# Reading the interface of a minibinder for a PBP-family protein

The surface covered by the binder is mostly loops, with exposed aromatic rings, prolines and several arginines. It belongs to a PBP-family phospholipid-binding protein from Chitinophagaceae, and the sequence shown may be a single domain. The binder is a helical protein of 72 residues. All structures and binding effects here are predictions rather than measurements, and they may be mistaken.

Target: MSNLSRQFEPSKAIDYKVLNVNSPSFEAGHMIPIEYTCDGRNTNPPLEIEHIPHEARSLAIIMDDPDARYNPFVHWVIWNIPITKHIHEGFNHGINGINDFGRTRYEGPCPPTGIHKYYIKVYALNGILDLPPGSSKKQLEKAMSDQIIAFGELTGQYQRKNSK

Starting binder: MSFRDYYELVVEIAAEDGDDAADRVEELFEEYEANSDEEGAKRFYNLAENLFNAFSRGDDDLLEEIRERFGL

Backbone model:
């Protein structure tokens, strides 16, 4: 049996530091508690963020569901968060963008079918964005693309009762 | 069936919230996908998730906004 190594194209070096993103309310990869979903209070879970670089000036958060049919479904877009290690439930100390429910706030998991994975992505930026309230995930990604100095994510799962 | 007809079926399913809701809506996704392009299927999925959110939360204002956003 022969092994052939594949030659991969070199990727450009990306000098991002790694944030450690956790929640006191659930373990990474586990079920998101119902209070943070459409079946409960529909508030953002609390987050704890470690290893924020000294030079960071703001945080941004994008929560989305890549298991949604055909495209990631966007649940939360927020930026220009003052540097903090602690994101409390019901957090609103930043500028909110529009999600795929047409609202400018957190909207929790609500998958019509199946068990879905949700990604809470946290970005540390070296500046403040000049991006209007209600801007989209794509607009935020474009606006922050050359300002990201650290990144981390927390995953969770959710399934409404008896989804197959 | 029209997009409005599918909307009304999803509303019925979400409002009843029966144990078979997921199976029923999955059948609608499959039927719609067989008769539309990917963009249309994505639009219908987004409508369905919005409707389940609105009914789970009992949010009548969101229901009206959904109708406006989707031309219903």
């Amino acid at each position: 049996m022969s092994n052939l190594s594949r030659q991969f194209e070199p990727s450009k070096a990306i000098d991002y530091k790694v944030l450690n993103v956790n929640s006191p309310s659930f373990e990474a990869g586990h079920m998101i508690p119902i209070e943070y979903t459409c079946d409960g209070r529909n508030t953002n879970p609390p987050l704890e963020i470690e290893h924020i670089p000294h030079e960071a000036r703001s945080l941004a958060i994008i929560m989305d569901d890549p298991d949604a049919r055909y495209n990631p479904f966007v649940h939360w877009v927020i930026w220009n968060i003052p540097i903090t290690k602690h994101i409390h439930e019901g957090f609103n100390h930043g500028i909110n963008g529009i999600n795929d429910f047409g609202r400018t706030r957190y909207e929790g998991p609500c998958p019509p079918t199946g068990i879905h994975k949700y990604y809470i992505k946290v970005y540390a930026l070296n500046g403040i964005l000049d991006l209007p309230p209600g801007s989209s995930k794509k607009q935020l990604e474009k606006a922050m693309s050359d300002q990201i100095i650290a990144f981390g994510e927390l995953t969770g799962q959710y399934q409404r009762k008896n989804s197959k | 069936m029209s997009f409005r007809d599918y909307y009304e079926l999803v509303v019925e399913i979400a409002a009843e919230d029966g144990d078979d809701a997921a199976d029923r809506v999955e059948e609608l996704f499959e039927e719609y996908e067989a008769n539309s392009d990917e963009e249309g299927a994505k639009r219908f999925y987004n409508l369905a998730e919005n409707l389940f959110n609105a009914f789970s939360r009992g949010d009548d204002d969101l229901l009206e906004e959904i109708r406006e956003r989707f031309g219903l």

Each mutant is made from the incumbent, the best design so far, and compared with it. Every replacement is in the binder.

## Helix 3 and its neighbours

Problem 1. Asn50, on helix 3, hydrogen-bonds to the backbone of target Asp100 and rests on target Phe101. Is Asn50 to Trp predicted to be beneficial, detrimental or neutral?

Solution. Strongly detrimental, with no reliable bound structure. The bulky ring probably cannot fit where a small amide reaches the backbone.

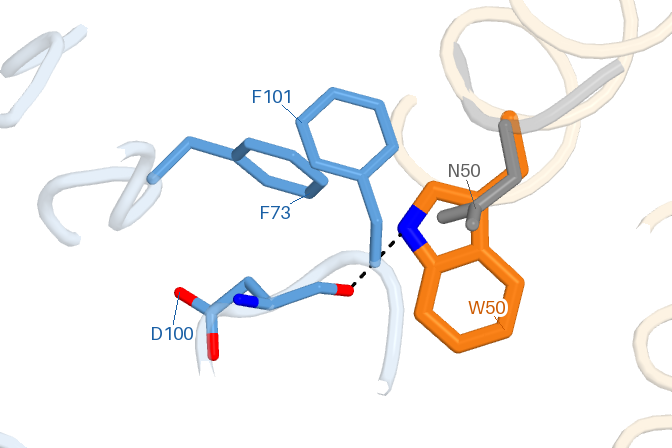
Asn50 to Trp near target Phe73, Asp100 and Phe101, with the old side chain gray, the new one orange and target residues blue. Here and below, any dashes link polar atoms that lie close in one sampled model; the text follows the consensus of the predictions, so the two can differ.

Problem 2. Tyr45, on helix 3, lies against target Ala68, Arg69 and Pro112, while loop residue Asp59 forms a salt bridge with target Arg103. Rank Tyr45 to Asp plus Asp59 to Gly against the incumbent: which is predicted to bind more strongly?

Solution. The incumbent, by far. Asp45 retains only target Arg69, and Gly59 has no lasting contact. Binder Glu33 also loses its salt bridge to that arginine. Lost ring packing, lost charge pairing or both could be responsible.

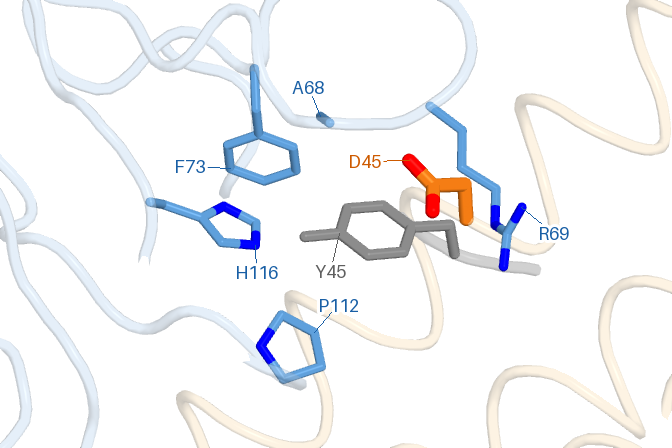
Tyr45 to Asp near target Ala68, Arg69 and Pro112.

Problem 3. Glu49, on helix 3, touches target Phe73, Phe101, Cys110 and Pro112, close to the like charge of target Asp65. Binder Arg69, on helix 4, hydrogen-bonds to the backbone of target Asp100 and Phe101. With Glu49 to Gly and Arg69 to Tyr, does predicted binding go up, go down or stay flat?

Solution. Far down, and the binder cannot be placed with confidence. Any relief from repulsion is probably outweighed by a central cavity, a floppier helix or the loss of arginine's hydrogen bonds.

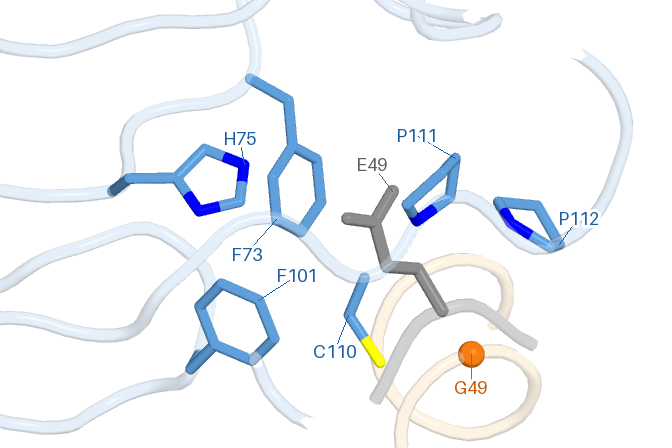
Glu49 to Gly near target Phe73, Phe101, Cys110 and Pro112.

Problem 4. Phe29, on helix 2, covers target Arg69 and Pro112, and Glu49 meets the same proline. Choose a predicted label for Phe29 to Met with Glu49 to Asp: beneficial, detrimental or neutral.

Solution. Highly detrimental, with no dependable pose. Methionine lacks a flat face, and aspartate keeps the charge but has less reach. Either might loosen the packing around the proline.

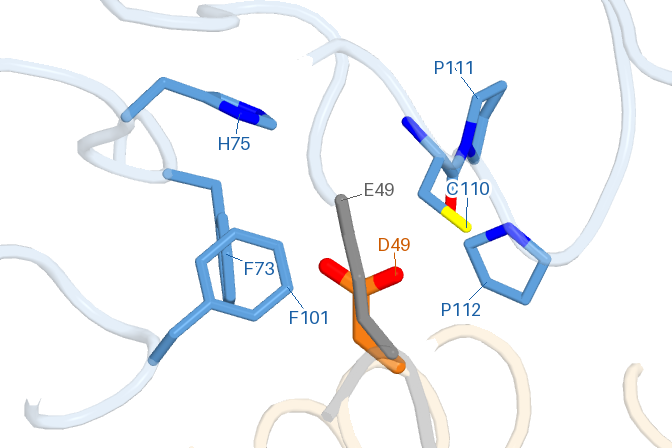
Glu49 to Asp near target Phe73, Phe101 and Pro112.

Problem 5. Tyr45 touches target Ala68, Arg69 and Pro112. Arg57, late in helix 3, touches target Cys38 and Asn42, near the like charge of target Arg105. Which should bind more strongly, the incumbent or a mutant with Tyr45 to Trp and Arg57 to Thr?

Solution. The incumbent, by a wide predicted margin. Trp45 loses target Ala68, Thr57 keeps only target Cys38, and binder Phe29 slips from target Pro112 to Tyr70. The larger ring may displace its neighbours, although the threonine could share the blame.

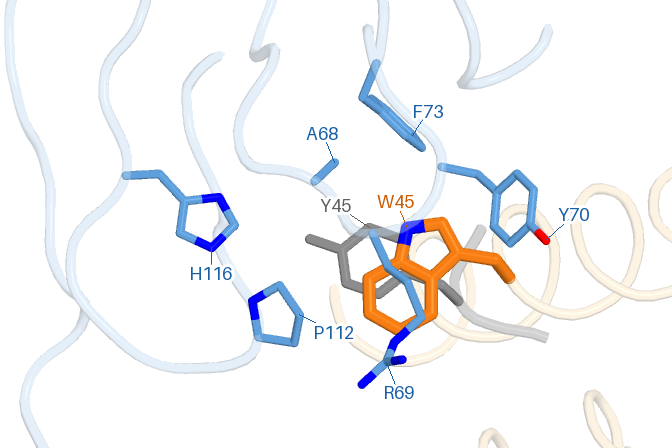
Tyr45 to Trp near target Ala68, Arg69, Tyr70 and Pro112.

## Between the target's Arg69 and Arg103

Problem 6. Glu26, on helix 2, forms a salt bridge with target Arg69, and Leu62, on helix 4, leans on target Arg103. Up, down or flat: what do Glu26 to Arg and Leu62 to Phe do to predicted binding?

Solution. Sharply down, with no trustworthy complex. Facing an arginine with another arginine likely turns attraction into repulsion. The phenylalanine's share is unknown.

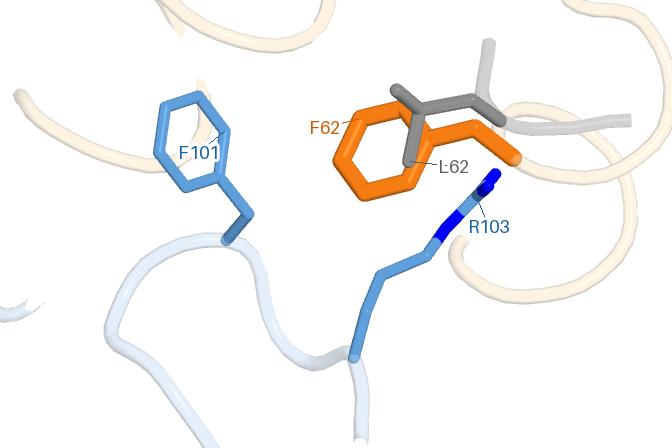
Leu62 to Phe near target Phe101 and Arg103.

Problem 7. Binder Asn50 and Arg69 both hydrogen-bond to the backbone of target Asp100. Is Asn50 to Leu with Arg69 to Tyr expected to be beneficial, detrimental or neutral?

Solution. Very detrimental in the model, which finds no secure pose. Leucine is near asparagine in size, but its side chain cannot hydrogen-bond. This fits a need for polar partners along that backbone, without separating the two replacements.

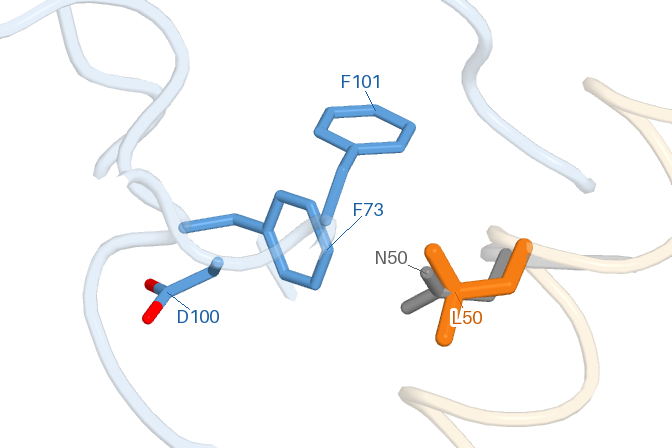
Asn50 to Leu near target Phe73, Asp100 and Phe101.

Problem 8. Glu65, on helix 4, forms a salt bridge with target Arg103. Rank Glu65 to Met against the incumbent for predicted binding.

Solution. The incumbent is much stronger, and the mutant's placement is uncertain. Methionine offers length without charge, so the salt bridge appears to matter.

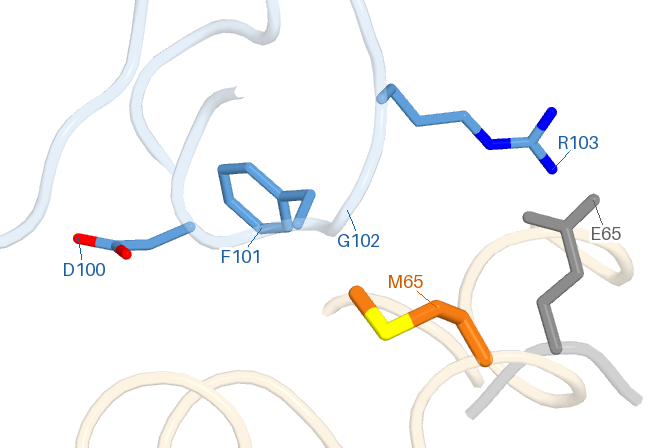
Glu65 to Met, overlaid on the incumbent's pose, near target Phe101, Gly102 and Arg103.

Problem 9. Glu26 pairs with target Arg69. Does Glu26 to Met send predicted binding up, down or leave it flat?

Solution. Steeply down, without a credible bound pose. Methionine removes both the charge and the oxygens that accept hydrogen bonds, and the arginine may need either.

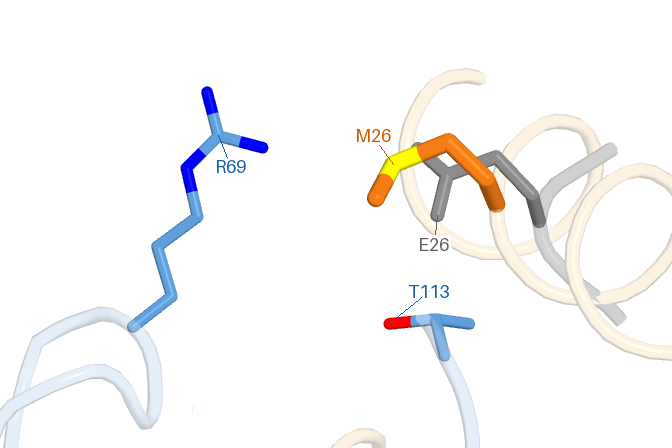
Glu26 to Met near target Arg69 and Thr113.

Problem 10. Glu38, early in helix 3, rests on target Tyr70, and Tyr45 spans target Ala68, Arg69 and Pro112. Which predicted label fits Glu38 to Ile with Tyr45 to Ile: beneficial, detrimental or neutral?

Solution. Strongly detrimental. Ile38 still meets target Tyr70, while Ile45 touches target Arg69 and Tyr70 but abandons Ala68 and Pro112. A short, branched chain probably cannot span the ring's site, though neither replacement is tested alone.

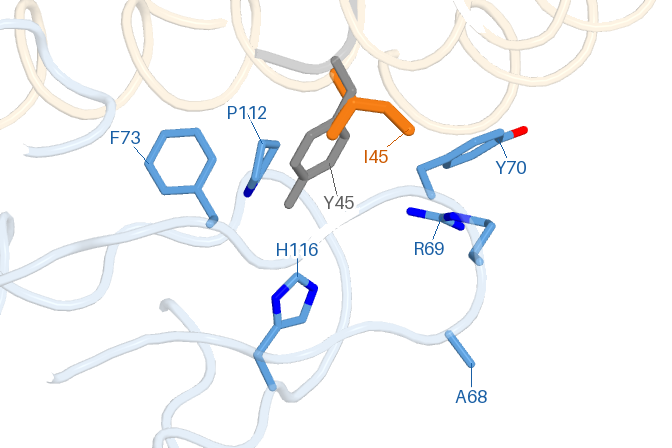
Tyr45 to Ile near target Ala68, Arg69, Tyr70 and Pro112.

## The edges of the interface

Problem 11. Leu62 presses against target Arg103. Which is predicted to bind more strongly, Leu62 to Gln or the incumbent?

Solution. The mutant appears stronger and becomes the incumbent. Gln62 keeps the same packing. Binder Asn53 gains a hydrogen bond to target Glu107, and binder Arg57 gains one to the backbone of target Gly40 while no longer sitting near target Arg105. An amide may suit this charged neighbourhood better than leucine, letting nearby side chains settle.

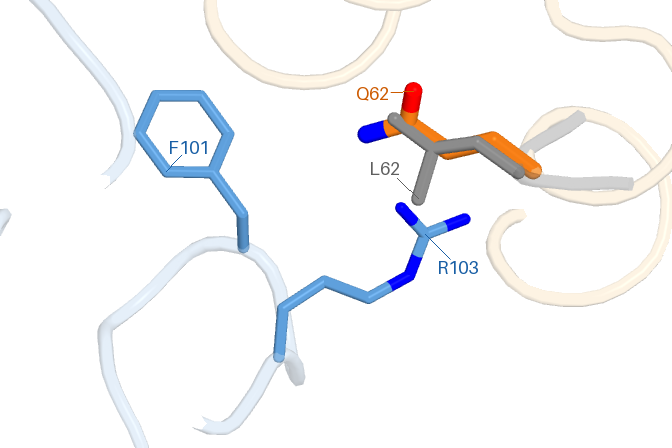
Leu62 to Gln near target Phe101 and Arg103.

Problem 12. Ala22, on helix 2, touches target Thr113. Is predicted binding up, down or flat with Ala22 to Pro?

Solution. A long way down. Pro22 makes no persistent contact, binder Val25 leaves target Pro112, and binder Ser56 loses hydrogen bonds to target Cys38 and Asp39. Proline lacks a backbone NH and may distort the helix, shifting other contacts.

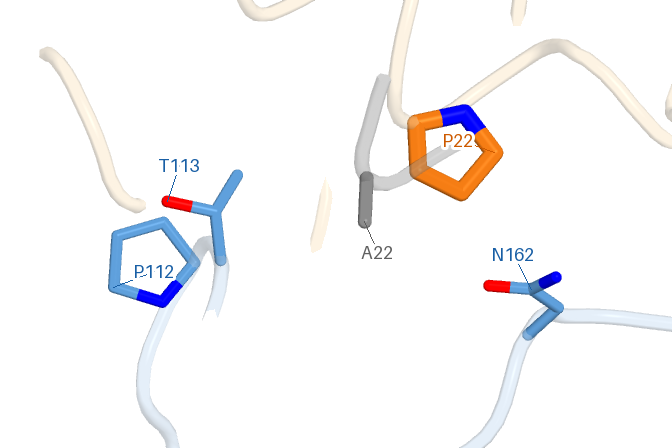
Ala22 to Pro near target Pro112 and Thr113.

Problem 13. On helix 3, Asn53 touches target Phe101 and Cys110 and hydrogen-bonds to target Glu107. Arg57 touches target Cys38 and Asn42 and bonds to the backbone of target Gly40. Is Asn53 to Met with Arg57 to Gln predicted to be beneficial, detrimental or neutral?

Solution. Beneficial, and both replacements join Gln62 in the incumbent. Met53 nestles among target Cys38, Asn42, Phe101, Glu107 and Cys110. Gln57 bonds to the backbone of target Cys38 and Gly40. Binder Gln62 now bonds to target Glu107, and binder Ser56 switches its hydrogen bonding to target Arg160. Fuller packing and less positive charge beside target arginines could both help, so the credit is the pair's.

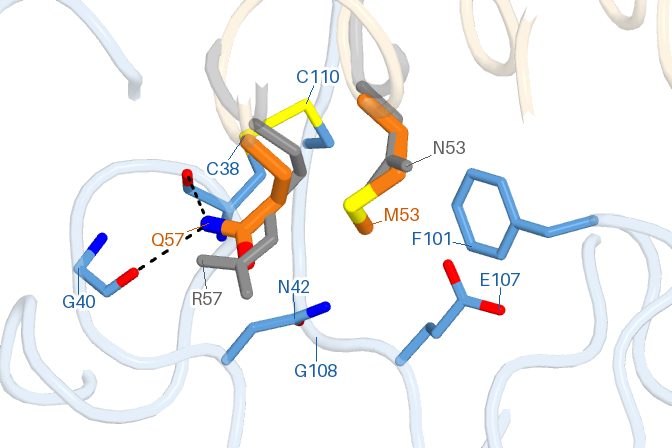
Asn53 to Met and Arg57 to Gln near target Cys38, Gly40, Asn42, Phe101, Glu107 and Cys110.

Problem 14. Glu26 now hydrogen-bonds to target Thr113 as well as pairing with target Arg69. How does Glu26 to Asn rank against the incumbent in predicted binding?

Solution. They look equivalent, so Glu26 stays. Asn26 gives up the threonine but hydrogen-bonds to the arginine. Set beside the earlier methionine, this suggests that a polar partner matters more than a full charge, although the incumbent has changed since then.

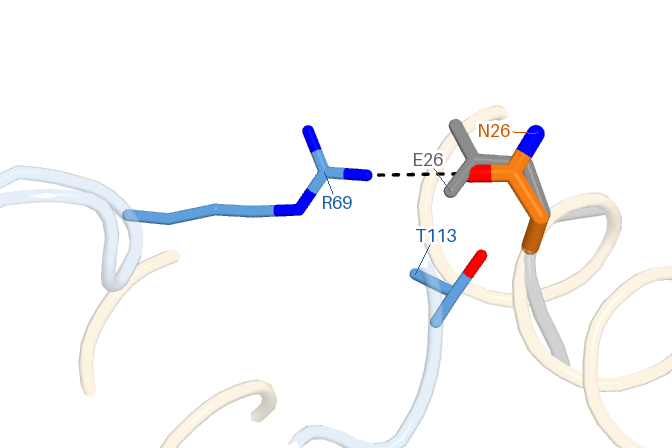
Glu26 to Asn near target Arg69 and Thr113.

Problem 15. Glu30, on helix 2, has no regular target contact. Ser56, on helix 3, touches target Cys38 and hydrogen-bonds to target Arg160. Do Glu30 to Gln and Ser56 to Tyr move predicted binding up, down or not at all?

Solution. Far down. Gln30 stays clear of the target, while Tyr56 bonds to and lies against target Arg160 but leaves Cys38. Binder Val25 loses target Pro112 and Thr113, and binder Gln62 loses target Glu107. The ring may wedge the surfaces apart, but an effect of Gln30 cannot be excluded.

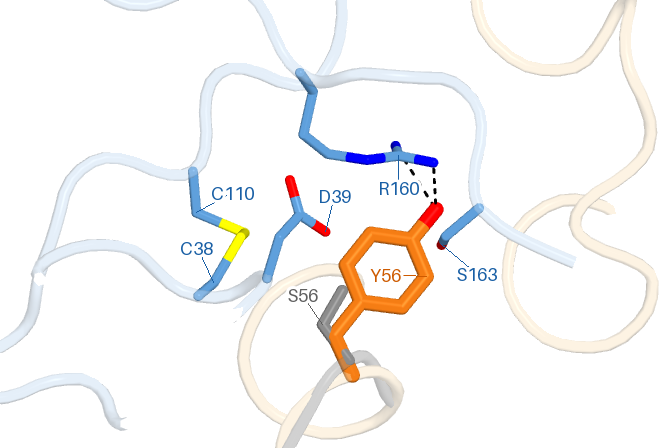
Ser56 to Tyr near target Cys38, Asp39 and Arg160.

## Helix 4 and the adjoining face of helix 3

Problem 16. Tyr45 contacts target Ala68, Arg69 and Pro112. Gln62 rests on target Arg103 and hydrogen-bonds to target Glu107. Label the predicted effect of Tyr45 to Met with Gln62 to Ser: beneficial, detrimental or neutral.

Solution. Detrimental. Met45 keeps the arginine and proline but loses target Ala68, as does every replacement tried here. Ser62 only grazes target Arg103, and binder Val25 and Glu26 lose target Thr113. Both new side chains may be too small for their sites.

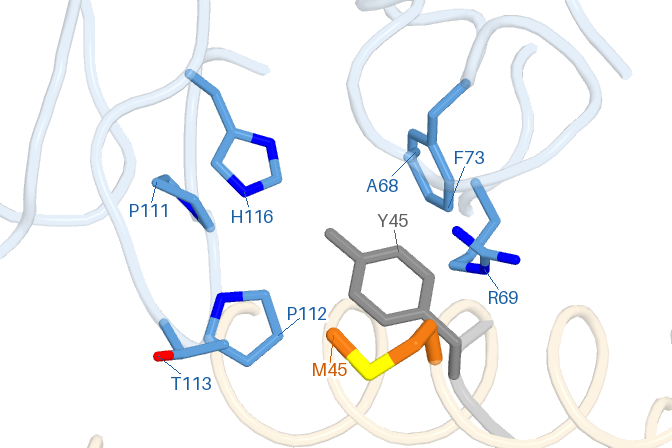
Tyr45 to Met near target Ala68, Arg69 and Pro112.

Problem 17. Gln62 reaches target Arg103 and Glu107. Which has the stronger predicted binding, Gln62 to Asn or the incumbent?

Solution. Neither; they are about level, and Gln62 stays. Asn62 drops the glutamate but both touches and hydrogen-bonds to target Arg103, while binder Asp59 loses a salt bridge to target Arg105. The new bond may offset these losses, making either amide acceptable.

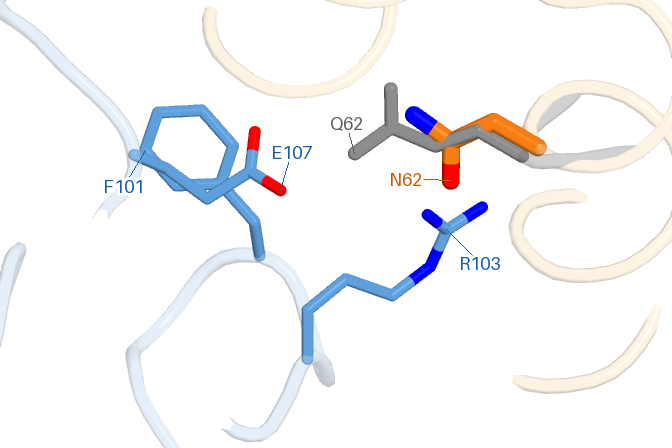
Gln62 to Asn near target Phe101, Arg103 and Glu107.

Problem 18. Met53 fills the space among target Cys38, Asn42, Phe101, Glu107 and Cys110, and Gln62 contacts target Arg103 and Glu107. Up, down or flat: where do Met53 to Tyr and Gln62 to Leu take predicted binding?

Solution. Sharply down, even though Tyr53 hydrogen-bonds to target Asn42 and Glu107. Leu62 keeps only target Arg103, binder Asp17 and Ser56 lose target Arg160, and binder Glu49 loses target Cys110. The rigid ring may crowd the site, and leucine reverses an earlier gain.

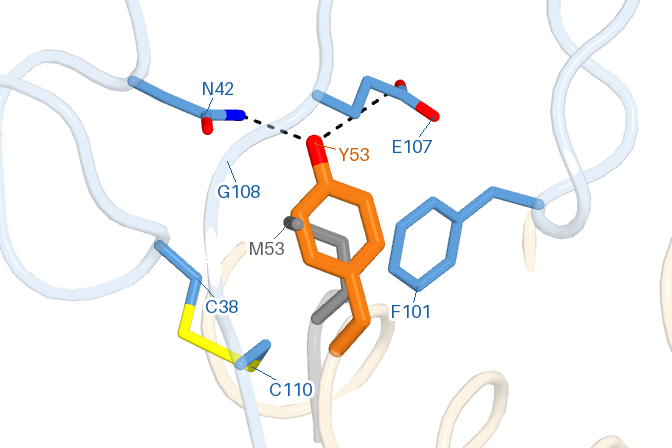
Met53 to Tyr near target Cys38, Asn42, Phe101, Glu107 and Cys110.

Problem 19. Glu65 forms a salt bridge with target Arg103. Is Glu65 to Trp predicted to be beneficial, detrimental or neutral?

Solution. Detrimental. Trp65 lies on target Phe101 and Gly102, and binder Gln62 trades its bond to target Glu107 for bonds to target Arg103 and the Phe101 backbone. As with methionine, nonpolar bulk seems unable to make up for the charge pair.

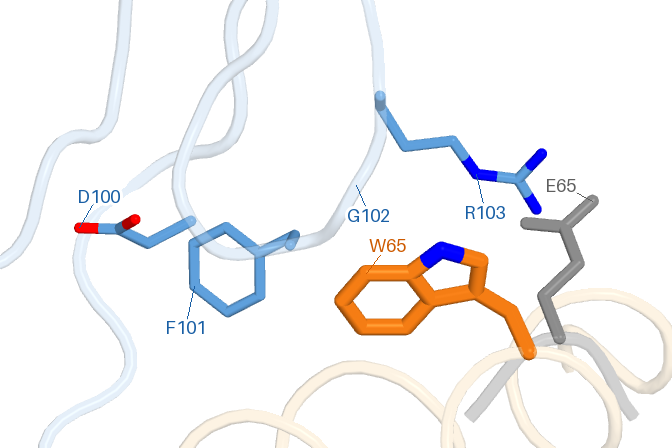
Glu65 to Trp near target Phe101, Gly102 and Arg103.

## What the target wants from a binder

The best design is mutant 13, carrying Asn53 to Met, Arg57 to Gln and Leu62 to Gln. It is predicted to bind far better than the starting binder, with a confidently modelled interface.

Final binder: MSFRDYYELVVEIAAEDGDDAADRVEELFEEYEANSDEEGAKRFYNLAENLFMAFSQGDDDQLEEIRERFGL

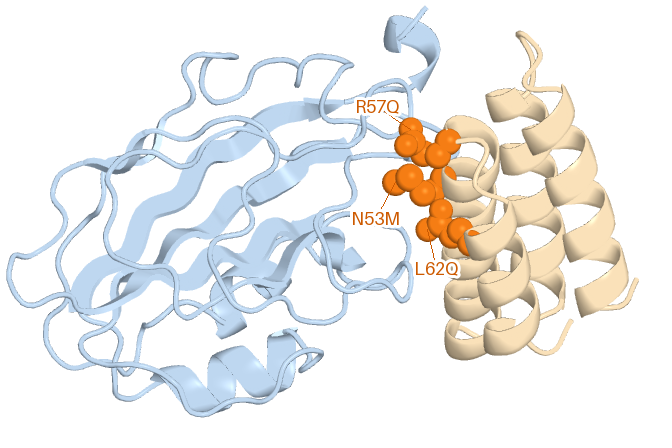
The whole final complex, with side chains that differ from the starting binder shown as spheres.

At the centre, the predictions favor keeping binder Phe29, Tyr45 and Glu49 around target Pro112, and binder Asn50 and Arg69 against the backbone of target Asp100. Apart from Asn50, these are only changed in pairs, so their individual importance is less certain. Toward target Cys38, they favor flexible Met53 together with neutral, hydrogen-bonding Gln57, and a small Ser56.

The target's arginines appear to want polar company. The predictions favor Glu or Asn at binder position 26, facing target Arg69, and Gln or Asn at 62 with Glu at 65, facing target Arg103.

They argue against nonpolar replacements for these polar partners, proline at binder position 22, and larger rings at 50 and probably at 45, 53 and 56. A new contact is no guarantee of a predicted gain when others are lost elsewhere on the interface.